# Side-chain replacements in a minibinder against an HNH nuclease domain-containing protein

The target is an HNH nuclease domain-containing protein from Cyanophyceae, or possibly one domain of it.

Target sequence: MTIYISLPSRQFVSDRASGKCEYCLIHQDFSIYSHEVDHAVAIKHGGSSNTNNLVLSCLPCNRYKGSDLTSIDPINREITSLFNPRSYKWGDHFKIEGSYIVGLTDIGRTTIFLLKLNEPKRLMIRQALILQKIYP

Starting minibinder: DYRFRRRVRQIRRLRADIRRLLREKGATPAEREALSYLERLAAGAIRARSLARATKAWNKLKAFQLLVSAR

A model of the two together, with the target as the first chain:
């Protein structure tokens, strides 16, 4: 079943995010495909299609996250909530160190683990953009 | 204008480099599809004579080249 999100809503979400993935902060101009607008809380979990539950995410982040709301914190092995851009501030859970995204909390670490924010290909792209002074 | 024409030359050079790289490494089906998409995006930008759209296409081609190279 295809869920409709209007063009105005998609534009609003993209503008609110300044064109950046709200998980990894890569701007969509530097991704092969434009970023996707998707639900922070998936519809199957009761999430709305209002912009207060929509996020802009790059293809890798969107695909790795899927419809998950939790995963396992790799440090303490506890079932832990994923970062939700509509409920949390990015800087409370993550920081940038070089090309790495570092988790400051269990939510941050769990999100990095599930979304594979530091896999080699993603690090390489961020490094190149840092050198050009266009990342974050 | 000069900046637009320069960008078009940059895109053409980068496209040729990517095609050479893919020929040498053997392109995957996904890579062939992605390149075809990016080439259409660039062609549209050139037809529109839009520096902004051409620059976006150029940036995306650079990202693609990095991903192919890392493979």

All structures and binding outcomes here are computed predictions, and none comes from an experiment.

## 1. A34N and K60L

True or false: the variant with A34N and K60L binds less tightly than the starting design? True, it is predicted to bind less tightly, so the start remains the current lead.

Binder A34, in helix 2, only grazes target I32 and Y33, while K60, in helix 3, hydrogen-bonds to the target backbone at Q28 and S31. The variant has no reliable bound structure. Leucine's side chain cannot donate those bonds, which may explain the loss, although A34N could contribute.

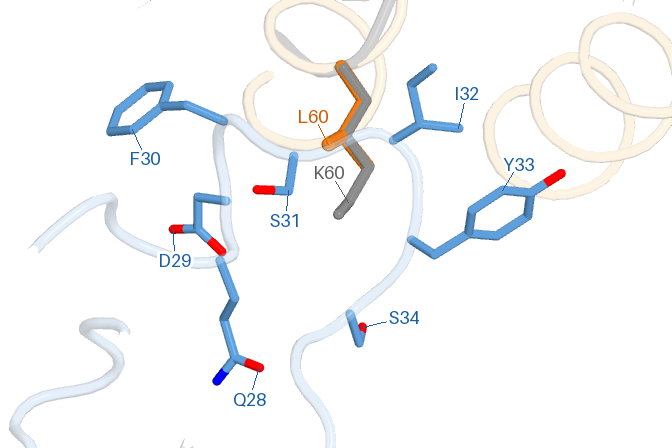
K60L, with the variant laid onto the earlier pose, showing the old side chain in gray, the new one in orange and target Q28 through S34 in blue. These views use one predicted model apiece and draw its polar contacts as dashes; some don't hold up in repeat predictions, and the text doesn't count them.

## 2. L66F

What does L66F do to the interaction with the target? It loosens the predicted interaction greatly.

Binder L66, in helix 3, rests against M124 and I125 on a target helix. With phenylalanine there, the binder cannot be placed with confidence. Both side chains are hydrophobic, so the likely problem is the larger, rigid ring.

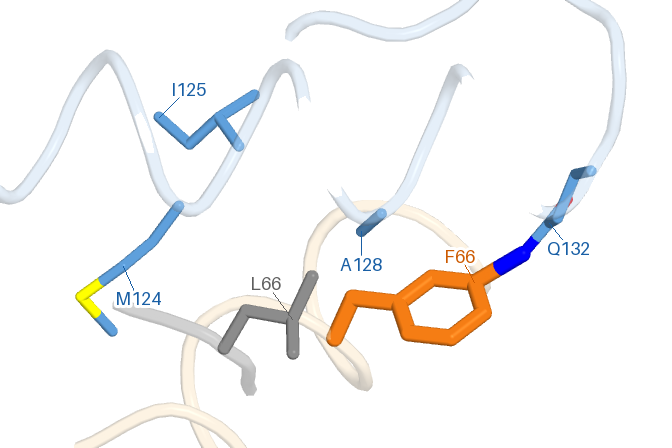
L66F beside target M124, I125, A128 and Q132.

## 3. Y37K and L67F

Should Y37K with L67F be considered a gain-of-binding variant? No, predicted binding falls sharply.

In the current lead, Y37 in helix 2 lies against target Y33, and L67 in helix 3 against target K121 and I125. No dependable complex emerges for the variant. It alters contacts with both the target's loop and its helix, so neither replacement can be blamed alone.

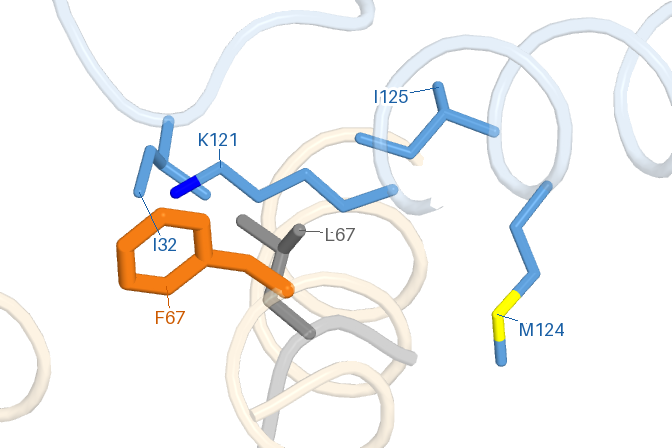
L67F with target I32, K121, M124 and I125.

## 4. N59I and K60M

Do N59I and K60M weaken binding? Yes, the prediction is far weaker.

These neighbors in binder helix 3 face the target loop, where N59 leans on target F30 and K60 bonds to the backbone. The variant's position on the target is uncertain. Methionine has much of lysine's length but lacks its amino group, again suggesting that a hydrogen-bond donor matters, though N59I may share responsibility.

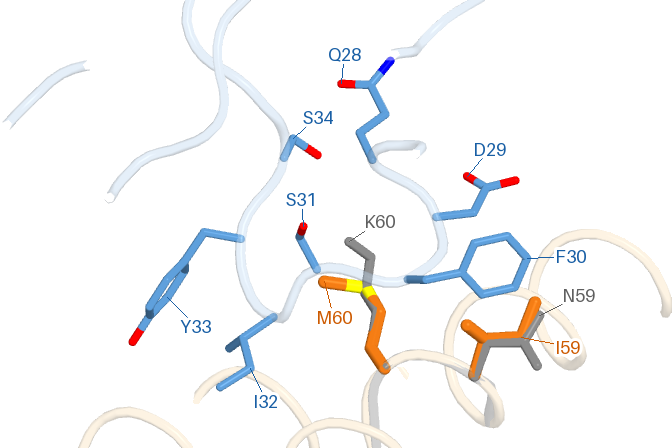
K60M and N59I, with the variant laid onto the earlier pose, beside target Q28 through S34.

## 5. A34W and A63F

Suppose A34W and A63F are introduced: what happens to binding? It is predicted to weaken.

Both binder alanines make only glancing contact. W34 now packs against target I32, and F63, in helix 3, spreads across target F30, S31, I32, I125 and L129. Binder N59 also gains packing and a hydrogen bond with target D29.

However, binder L66, L67 and A70 lose their packing against target I125, K121 and M124, respectively. The added bulk plausibly levers the end of helix 3 away, so new contacts come at the expense of existing ones.

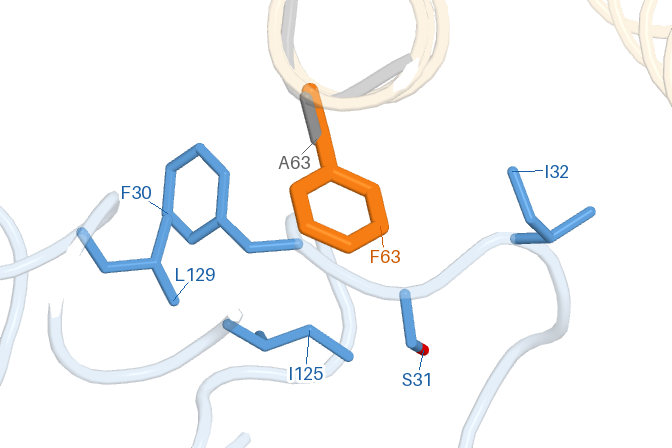
A63F, with the old binder laid onto the new pose, among target F30, S31, I32, I125 and L129.

## 6. L67F

True or false: L67F alone binds less tightly than the current lead? True, its computed binding is weaker.

The binder's leucine sits against target K121 and I125, whereas phenylalanine only brushes them. Binder L66 trades target I125 for A128, and binder A63 settles against target F30. The ring appears to fit poorly and shift its neighbors. The larger loss in variant 3 suggests that Y37K does additional harm there.

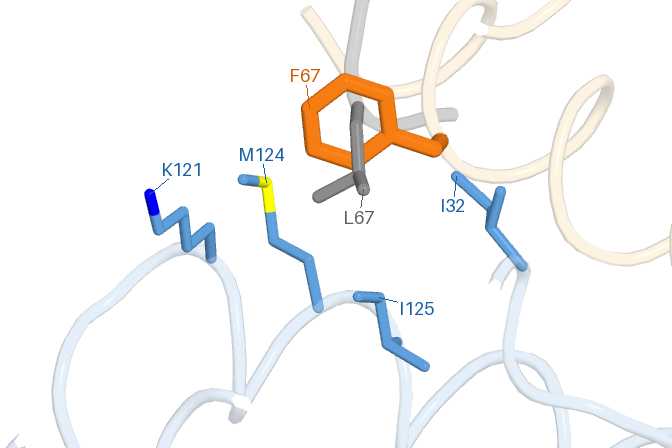
L67F near target I32, K121, M124 and I125.

## 7. L38V and K62E

What do L38V and K62E do to the interaction? They loosen it severely in the prediction.

Binder L38, in helix 2, presses on target I32, while K62, in helix 3, scarcely reaches target Q132. The variant yields no trustworthy arrangement. Valine may be too short to cover I32, but its effect cannot be separated from the charge reversal at position 62.

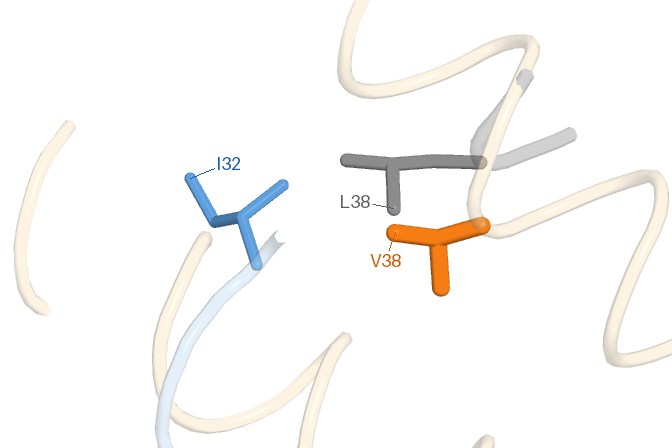
L38V next to target I32.

## 8. K60N and L67Y

Should K60N with L67Y count as a gain of binding? No, a large loss is predicted.

The binder no longer docks convincingly. Asparagine can donate hydrogen bonds, but may fall short of the target backbone at Q28 and S31 that lysine reaches. Tyrosine puts another ring where leucine meets target K121 and I125. Either could account for the loss.

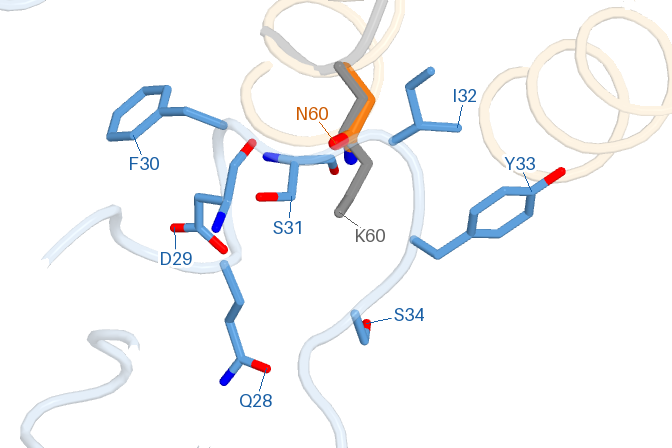
K60N, with the variant laid onto the earlier pose, beside target Q28 through S34.

## 9. E33H and Y37H

Do E33H and Y37H weaken binding? No, they are predicted to strengthen it, and both are carried forward in the current lead.

In binder helix 2, E33 has no lasting target contact, whereas H33 lightly touches target Y33. Binder H37 keeps the tyrosine's packing against target Y33, and adds both packing and a backbone hydrogen bond at target I32. Histidine's compact ring, with its polar nitrogens, seems suited to a loop offering both side chains and backbone, though neither replacement is tested alone.

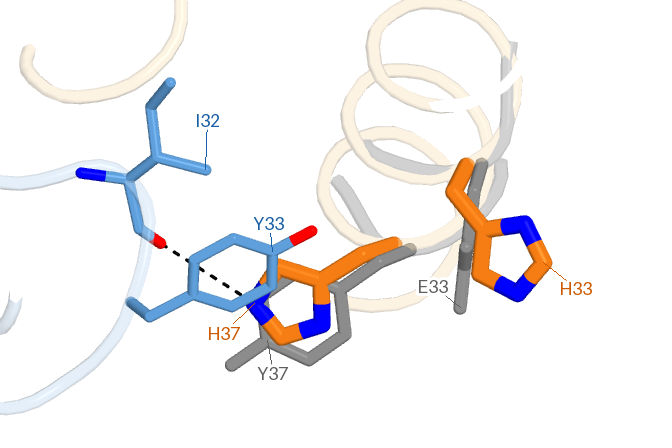
Y37H and E33H with target I32 and Y33.

## 10. L67N

Suppose L67N is introduced: how does binding respond? It is expected to weaken greatly, so leucine stays.

Binder L67 contacts target K121 and I125, and with asparagine no reliable complex is found. A short polar amide is probably a poor partner for isoleucine and the hydrocarbon stem of lysine. Together with L67F, this suggests that the position needs both nonpolar character and the shape of leucine.

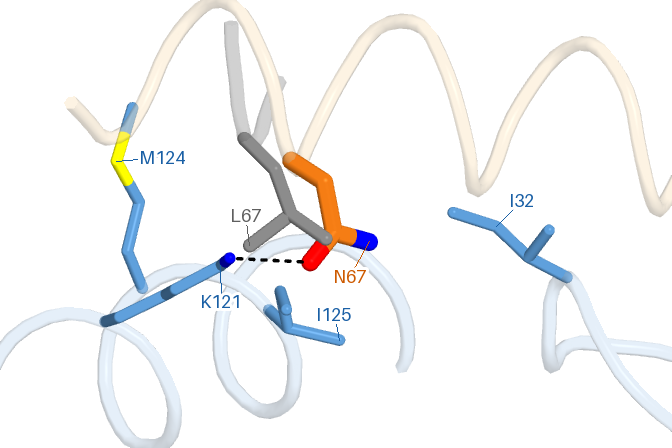
L67N beside target I32, K121, M124 and I125.

## 11. K62R and F64L

True or false: the variant with K62R and F64L binds less tightly than the current lead? False; predicted binding is roughly equal, and the variant is not adopted.

In binder helix 3, R62 turns a faint contact with target Q132 into a hydrogen bond, and L64 rests on target I32 as F64 does. Meanwhile, binder H37 loses its hydrogen bond and packing with I32. The gains and losses may cancel.

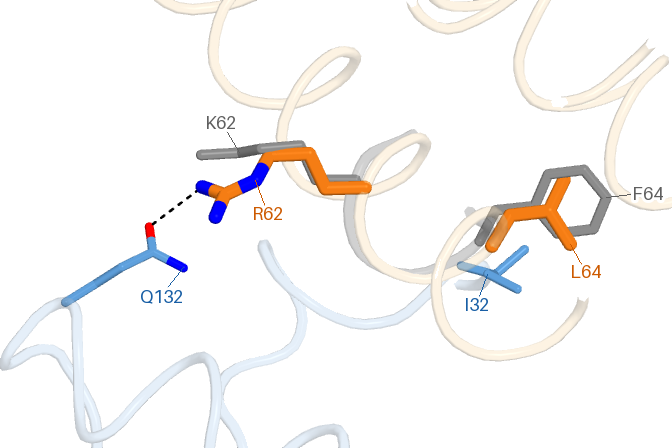
F64L and K62R with target I32 and Q132.

## 12. L14V and F64L

What do L14V and F64L do to the interaction? They tighten it greatly in the prediction, and this variant becomes the current lead.

Binder position 14, in helix 1, makes no sustained target contact with either side chain, and position 64 packs against target I32 before and after. These contacts do not explain the gain. Since F64L also appears in the neutral variant 11, either L14V helps indirectly, perhaps through the binder's own packing, or K62R masks a benefit of F64L, or both.

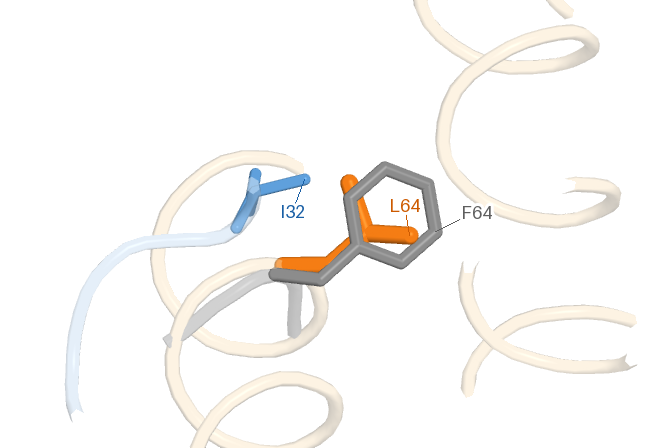
F64L next to target I32.

## 13. N59R

Should N59R be considered a gain-of-binding variant? No, its modelled binding is far weaker, and asparagine stays.

Both side chains at binder position 59 lie against target F30, so the contacts leave the loss unexplained. Arginine's length or positive charge may be unwelcome between the binder's K56 and K60.

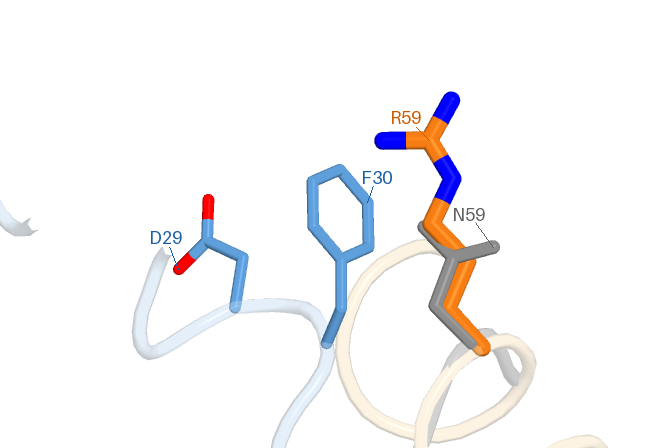
N59R beside target D29 and F30.

## 14. H33K and A34Y

Do H33K and A34Y weaken binding? Yes, predicted binding drops steeply, and neither is kept.

In the current lead, binder H33 now hydrogen-bonds to target Y33 and packs against it, while A34 skims target I32 and Y33. The variant has no well-defined placement. Lysine may fail to reproduce the ring's contacts, or tyrosine may crowd the loop.

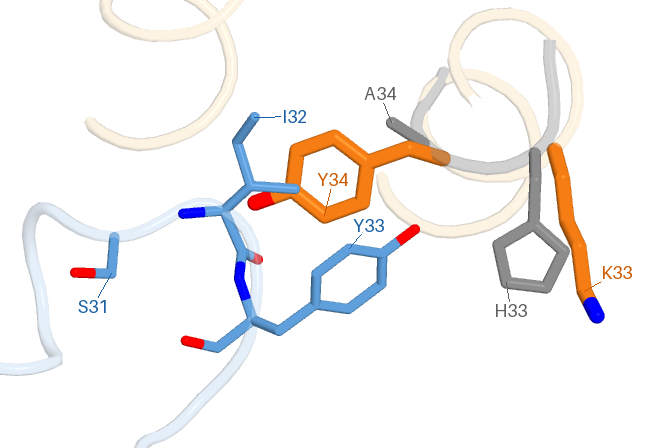
A34Y and H33K, with the variant laid onto the earlier pose, near target S31, I32 and Y33.

## 15. H33V and H37V

Suppose the binder receives H33V and H37V: what happens to binding? It is predicted to become much weaker, so both histidines stay.

Both contact target Y33 in the current lead, and without them the binding mode is uncertain. Valine is shorter, offers no side-chain hydrogen bond and is only a modest helix former. Any of these could matter, at either position.

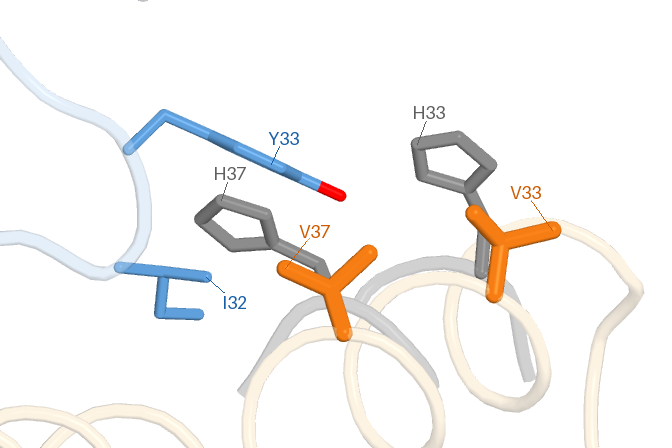
H37V and H33V with target I32 and Y33.

## 16. A63V

True or false: A63V binds less tightly than the current lead? False; it is predicted to bind more tightly and takes over as the current lead.

Binder A63 hardly reaches target F30 and I125, whereas valine packs against both, bridging the target's loop and helix. Binder A34 also closes onto target I32, although binder K56 loses a salt bridge with target D29. Valine's two extra methyl groups probably fill a small gap, one that phenylalanine may overfill in variant 5.

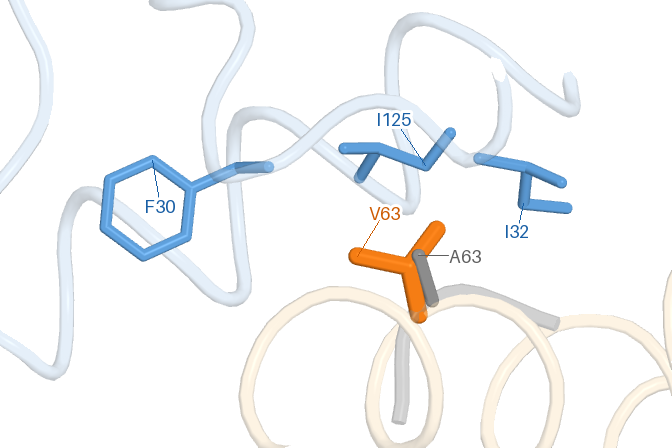
A63V among target F30, I32 and I125.

## 17. K56R and W58Y

What do K56R and W58Y do to the interaction? Nothing notable; the predicted interaction holds, and the current lead is unchanged.

In binder helix 3, R56 lies against target D29 as K56 does, preserving the positive charge. Position 58 stays aromatic and has no persistent target contact either way. Such conservative replacements plausibly leave the interface much as it is.

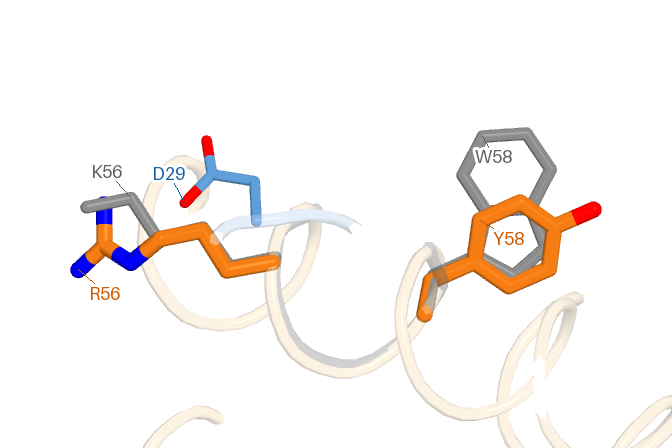
K56R and W58Y with target D29.

## 18. H33I and K56T

Should H33I with K56T count as a gain of binding? No, computed binding is about the same, and neither is carried forward.

Binder I33 gives up histidine's hydrogen bond and packing with target Y33, leaving only a light touch. Binder T56 keeps the packing against target D29 and adds a hydrogen bond to it. One replacement may offset the other, or both positions may simply be tolerant.

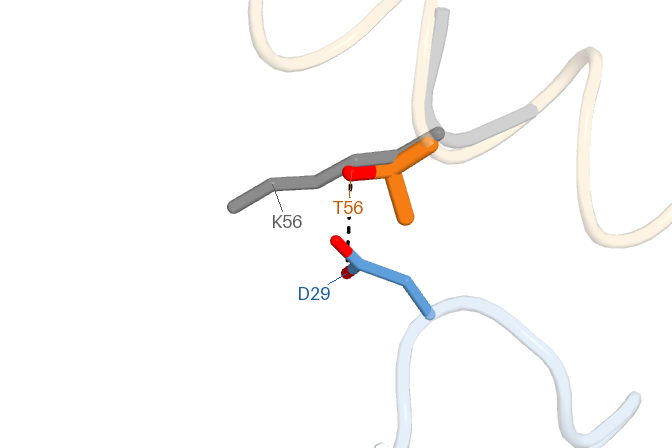
K56T next to target D29.

## The resulting design

The best design overall is variant 16, which carries L14V, E33H, Y37H, A63V and F64L. Its predicted binding is far stronger than that of the start, and its interface is modelled with confidence.

Final minibinder: DYRFRRRVRQIRRVRADIRRLLREKGATPAERHALSHLERLAAGAIRARSLARATKAWNKLKVLQLLVSAR

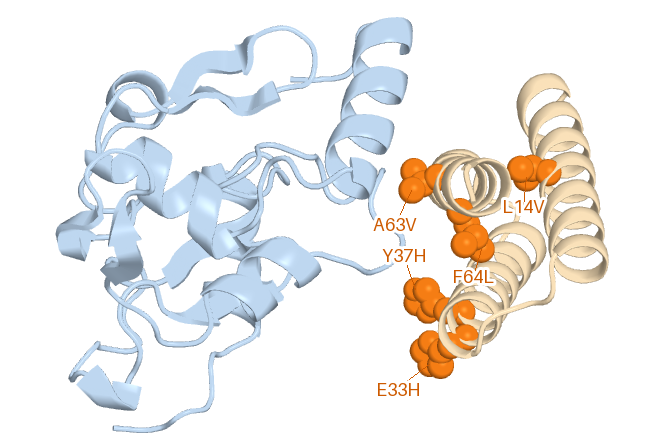
The whole final complex, with the target in pale blue, the binder in pale orange and the side chains that differ from the start as orange spheres.

## What this target wants from a binder

The predictions favor a binder that engages both the target loop from Q28 to S34 and the helical patch around target K121, M124 and I125.

At the loop, they favor nonpolar packing combined with hydrogen bonds to the backbone. Binder A34, L38 and L64 gather around target I32. Binder H37 bonds to that residue's backbone and joins H33 against target Y33. Binder K60 supplies a long donor to the backbone of target Q28 and S31, while the compact, neutral N59 rests on target F30.

At the helix, they favor aliphatic side chains of modest size: leucines at binder positions 66 and 67, with A70 beside target M124, and a valine at 63 spanning target F30 and I125. Valine at binder position 14 is worth retaining, although its contribution is unresolved. Positions 56 and 58 appear more forgiving.

The clearest things to avoid in the binder are phenylalanine at 66 or 67, asparagine at 67 and arginine at 59, each of which lowers predicted binding on its own. With less certainty, because the evidence comes from paired replacements, the predictions also disfavor enlarging A34, shortening L38, replacing K60 or removing both histidines at once.